A binder for this site on the spaetzle-like protein of Diorhabda faces a mixed chemical problem: acidic loops and a partly polar helix lie among hydrophobic side chains, and covering one kind of surface means accommodating the other.

The target sequence is: MVHHHSFVRPHSHCIYSFCRFNSNFFAGSAILFPDDLNFVLDEAPACATDSTYCEEYEDYPEQHLKNLLNWHQMNKNLFRIDVAPLLDTRDDDEEFVCKSRVTTIFPKIAKNTRNAWKIIINQGDNEEYKQGVVVERCLTAGRKCDVIGEKSQYFITACKQKYIYRRLLSLNDVGLPELDSFKLPSACCCSYRRKFDFRFQWRT

The starting binder, a nanobody, is: QVQLVESGGALVQPGGSLRLSCAASGFTLSIYLVRWYRQAPGKEREWVAGMMQGGRLRSYEDSVKGRFTISRDDARNTVYLQMNSLKPEDTAVYYCNVFMDGDYWGQGTQVTVSS

Numbering is sequential along each chain, with no antibody scheme applied. However believable, all structures and binding effects here are computed, not measured. Each step changes the parent, the best binder so far.

We begin with Y32W in CDR1, S59R in CDR2 and D101E in CDR3. Y32 rests on target N67, S59 touches target F39 and hydrogen-bonds to the target's D173 backbone, and D101 grazes target W71. Predicted affinity is greatly diminished versus the parent. No reliable bound structure emerges, and no single change can be blamed.

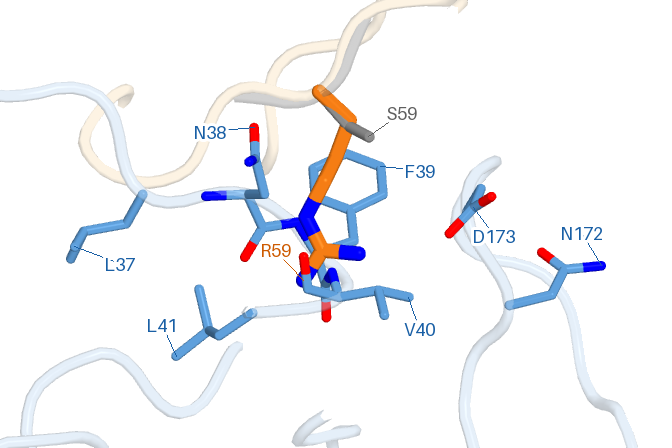
S59R is overlaid on the parent's pose near target F39 and D173, with the old side chain gray, the new one orange and target residues blue. Throughout, dashed lines are the polar contacts of just the one model drawn; only those that persist from model to model count as bonds in the text.

R58V replaces a CDR2 arginine that forms a salt bridge with target D36 and backbone hydrogen bonds with target L37 and N38. The change is predicted to hurt binding badly. The binder cannot be placed with confidence, plausibly because valine cannot supply the charge pair that steadies this backbone pairing.

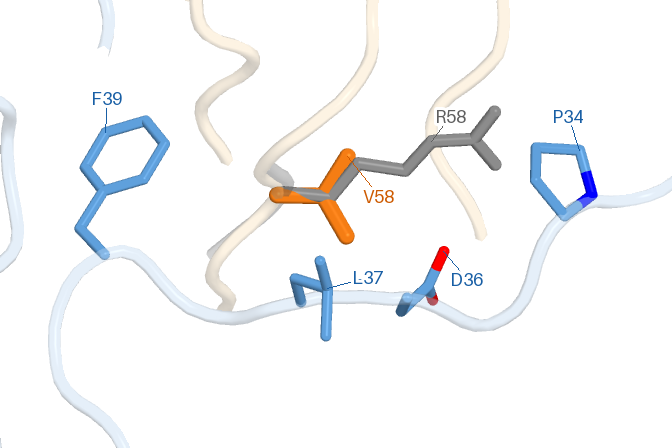
R58V is overlaid on the parent's pose near target D36 and L37.

L57T alters a CDR2 leucine nestled against target L37, F39, D59 and P61. It yields a far looser predicted binder, with no dependable pose. The shorter, more polar threonine probably covers this largely hydrophobic patch poorly.

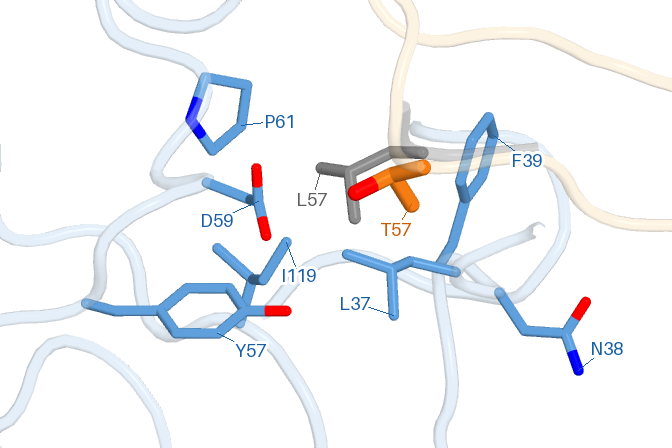
L57T is overlaid on the parent's pose near target L37, F39 and P61.

S59Y changes only the serine that meets target F39 and the D173 backbone. If it were made, binding would be expected to suffer severely. The new contacts are uncertain, but the position may lack room for tyrosine, as for arginine earlier.

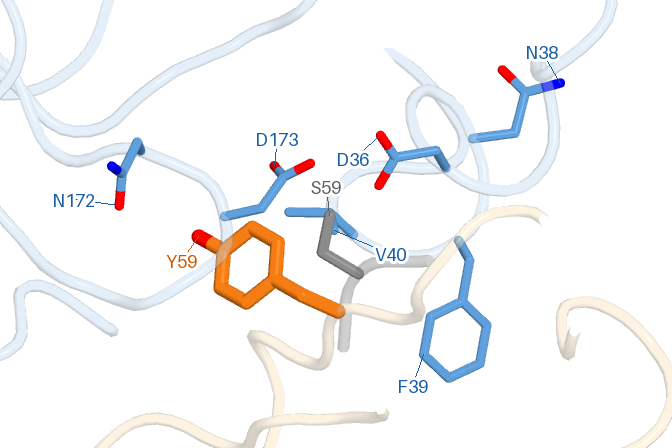
S59Y is shown near target N38, F39 and D173.

L33Y, R56Y and D101W come together. L33 in CDR1 contacts target F39, H64 and G175; R56 in CDR2 pairs with the target's L37 backbone and D59 carboxylate; D101 skims target W71. Following these changes, modelled binding is much weaker, without a trustworthy pose. Crowding or the loss of a salt bridge could each contribute.

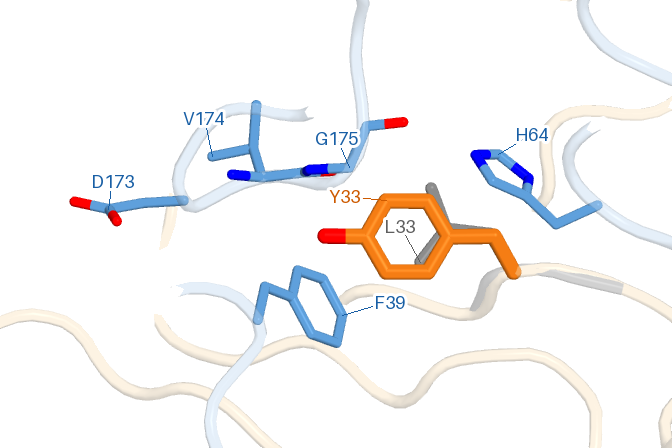
L33Y is overlaid on the parent's pose near target F39, H64 and G175.

Y32D puts a carboxylate in place of the ring resting on target N67. Predicted affinity improves, and this becomes the parent. D32 hydrogen-bonds to N67, suggesting that this amide prefers a compact polar partner. The pose also shifts: binder I31 replaces Q53 against target Q63, and R58 gains a backbone bond to target F39, while Q53 loses its bond to target H64 and R56 its packing against target L37.

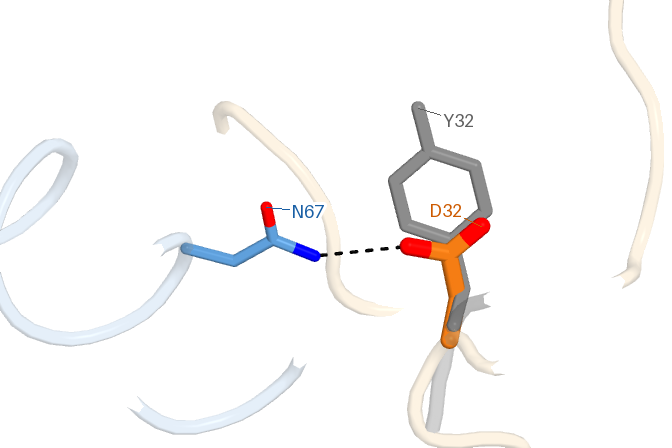
Y32D is shown beside target N67.

I31S shrinks the CDR1 residue now leaning on target Q63. The change helps computed binding and is carried forward. Serine touches the same glutamine, so contacts alone do not explain the gain, though a small polar group may suit that neighbor better.

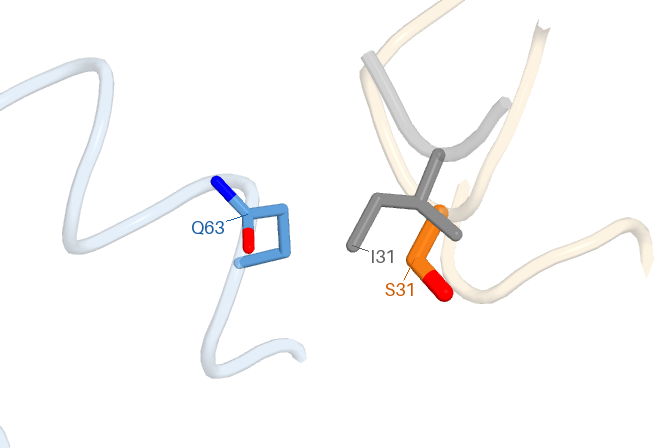
I31S is shown beside target Q63.

D32G, L57F and D101N alter the hydrogen-bond partner of target N67, the leucine on the target's F39 patch and the aspartate near target W71. They yield a much looser predicted binder whose placement is uncertain. A missing hydrogen bond and an ill-fitting ring are both possible causes.

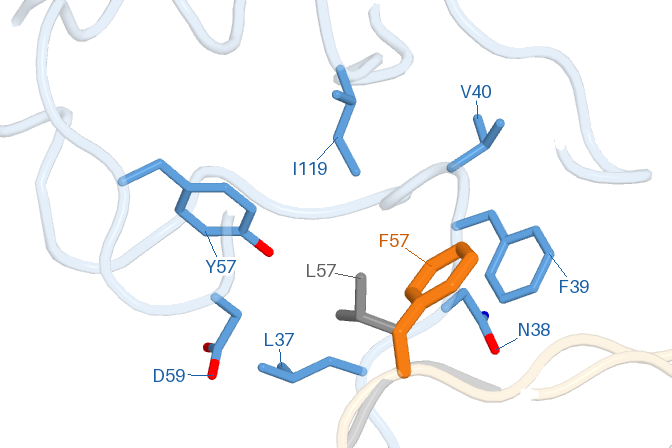
L57F is overlaid on the parent's pose near target L37, F39 and D59.

S31D, L57Y and G102Q change the serine on target Q63, that same leucine and a CDR3 glycine brushing target W71. With these changes, binding would be expected to fall sharply. No reliable pose results. The effects cannot be separated, but the threonine, phenylalanine and tyrosine variants are all consistent with binder position 57 needing leucine's shape.

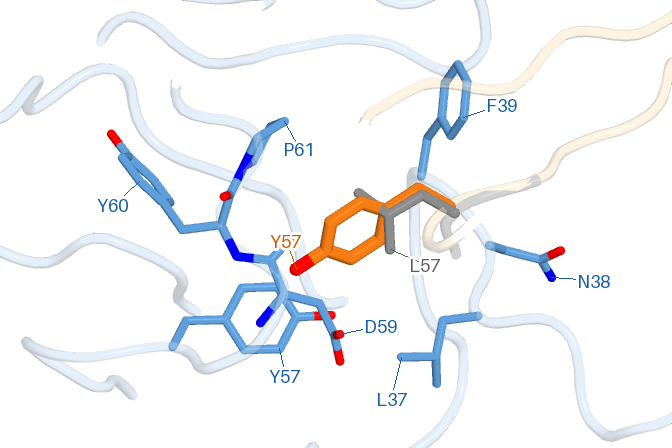
L57Y is overlaid on the parent's pose near target F39, D59 and P61.

Q53G and G55A in CDR2 accompany M100K in CDR3. In this parent, Q53 hydrogen-bonds to the target's Y60 backbone, G55 has no steady partner, and M100 grazes target N67. Following these changes, the binder is predicted to bind more strongly, and all three are kept. G53, A55 and K100 only brush target P61, D36 and N67, respectively. Elsewhere, binder R35 reaches target L176 and M52 reaches target L171, while binder W47 and S59 release target D173. The benefit may be indirect, and no one change earns the credit.

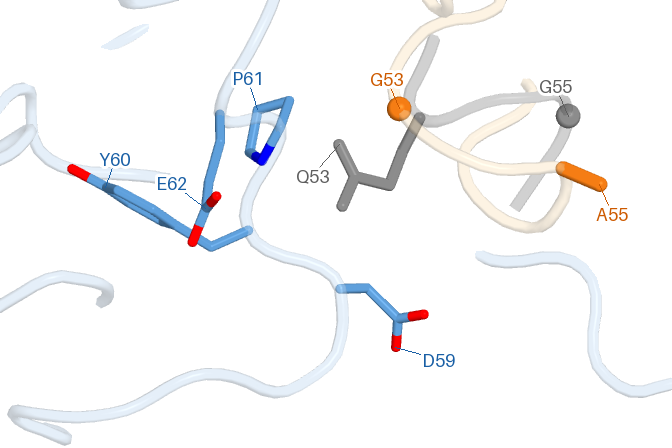
Q53G and G55A are shown near target D59, Y60 and P61.

D32W exchanges the hydrogen-bond partner of target N67 for an indole. Predicted affinity drops far below the parent's. W32 lies against target N67 and W71, but the pose shifts. Despite some new contacts, binder R56 loses its backbone bond to target L37, L57 leaves target D59, and F99 in CDR3 leaves target H64. The ring seems to buy local packing at the expense of the wider interface.

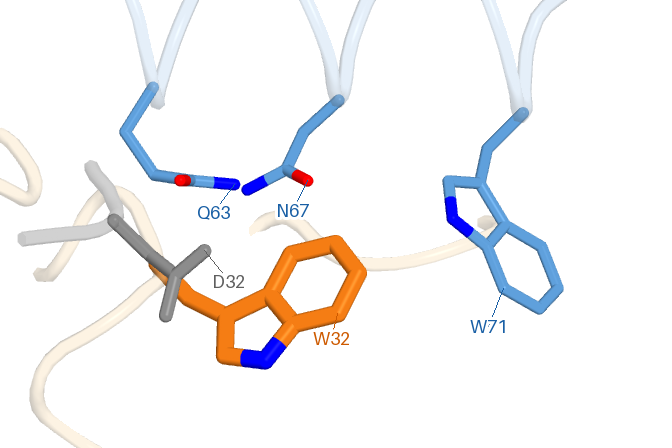
D32W is shown near target N67 and W71.

L33Q places an amide where leucine meets target F39, H64 and G175. It severely hurts modelled binding and leaves no credible pose. Burying a polar group against the phenylalanine is probably costly; the earlier tyrosine variant also fits a preference for leucine, without isolating it.

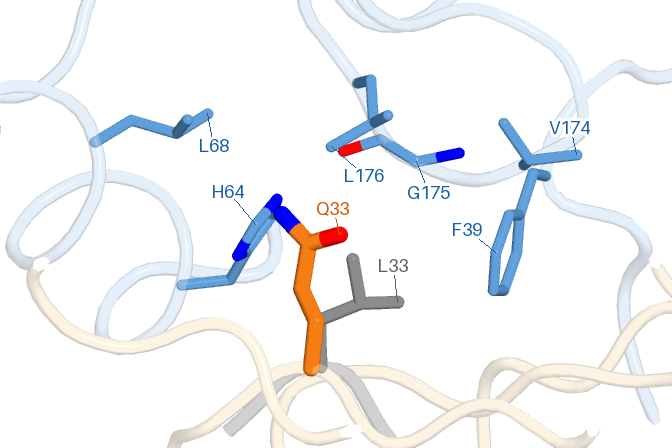
L33Q is overlaid on the parent's pose near target F39, H64 and G175.

D32Y restores the original ring in place of the aspartate bonded to target N67. This yields a looser predicted binder. Packing replaces the hydrogen bond, and binder F99 loses target H64 and N67, although it gains target L176 and the binder's S31 backbone bonds to N67. Again, aspartate appears to suit this spot better than an aromatic ring.

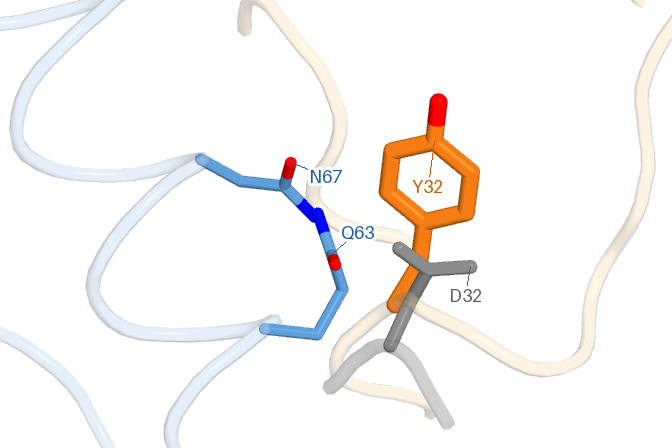
D32Y is shown near target Q63 and N67.

G102P replaces the CDR3 glycine lightly touching target W71. If it were made, binding would be expected to be heavily compromised. Proline finds no steady partner, and the pose shifts. Binder S59 and F99 gain contacts, but D32, R35 and M52 lose target N67, L176 and L171, respectively. The loop may need glycine's backbone freedom.

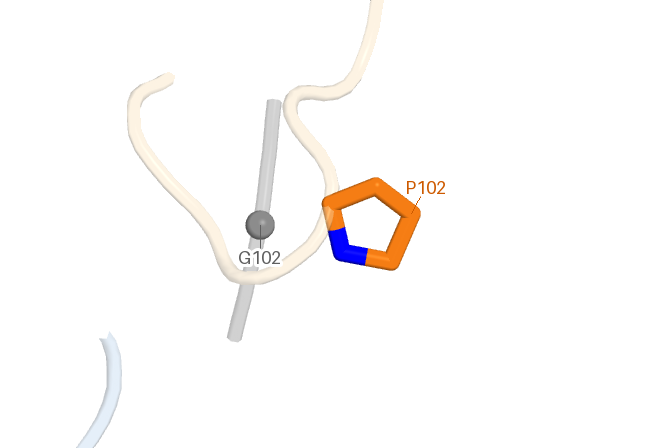
G102P is shown with the old binder overlaid on the new pose.

M52V, R58L and D101G are combined. M52 in CDR2 spans target F39, P61, H64 and L171, R58 pairs with target D36, and D101 skims target W71. Following these changes, computed binding is far weaker and the pose is unresolved. Losing the arginine fits the R58V result, though valine's shorter reach at 52 may also matter.

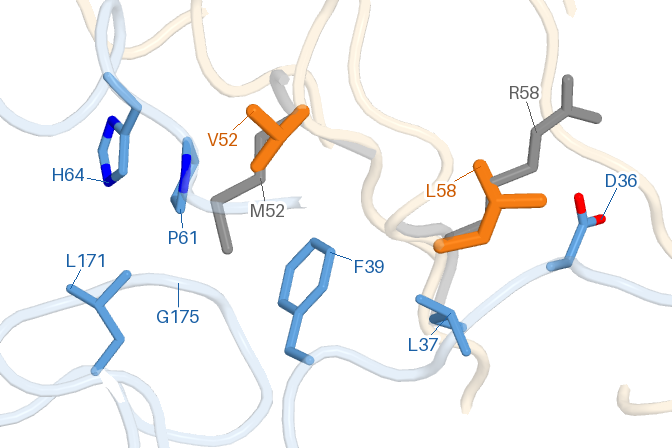
R58L and M52V are overlaid on the parent's pose near target D36, F39 and H64.

G53Y adds a ring where glycine just reaches target P61. Predicted affinity is greatly diminished. Tyrosine makes no lasting contact, and binder F99 loses its backbone bond to target N67. These small differences hardly explain so large a drop.

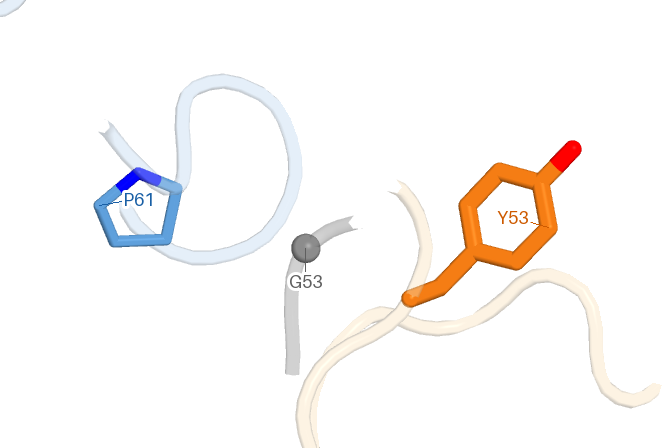
G53Y is shown near target P61.

R35E, M52Y and G102S alter the CDR1 arginine on target L176, the methionine spanning target F39 and H64, and the glycine near target W71. Together they badly hurt predicted binding, leaving no convincing pose. Charge reversal, crowding and reduced loop flexibility are all candidates.

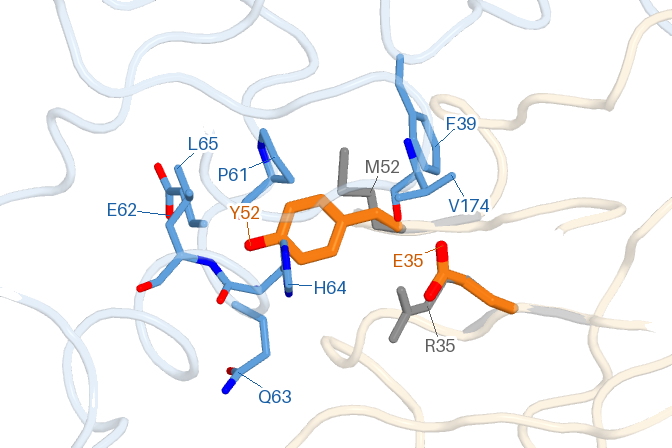
M52Y and R35E are overlaid on the parent's pose near target F39, H64 and V174.

The best design carries I31S, Y32D, Q53G, G55A and M100K. It has a confidently modelled interface and is predicted to bind far better than the start.

Its sequence is: QVQLVESGGALVQPGGSLRLSCAASGFTLSSDLVRWYRQAPGKEREWVAGMMGGARLRSYEDSVKGRFTISRDDARNTVYLQMNSLKPEDTAVYYCNVFKDGDYWGQGTQVTVSS

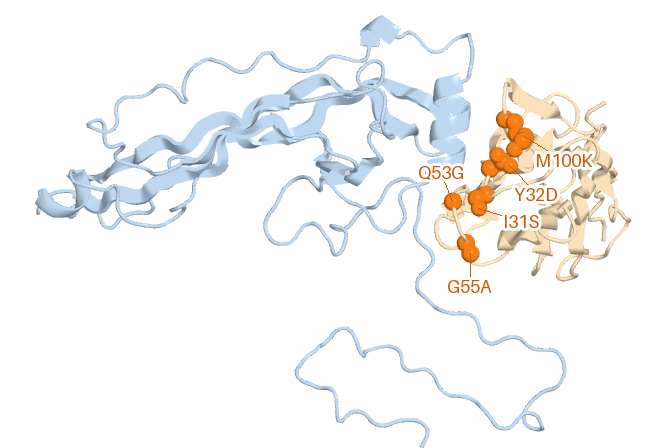
The final complex shows the target in pale blue and the binder in pale orange, with side chains that differ from the start as orange spheres.

The predictions favor a closely fitted hydrophobic center with polar partners around it. Binder L33, M52 and L57 supply nonaromatic, hydrophobic side chains around target F39. Binder F99 covers the target helix at H64 and L68 and reaches W71, while binder W47 and R35 meet target V174 and L176. Along the acidic loop, binder R56 and R58 provide positive charges for target D59 and D36, together with backbone bonds to target L37.

At the binder's edges, the predictions favor aspartate at 32 to bond with target N67, small serines at 31 and 59, and glycines at 53 and 102. They argue against polar replacements for L33 or L57, removing R58, proline at 102, and aromatic bulk at 32, 53 or 59.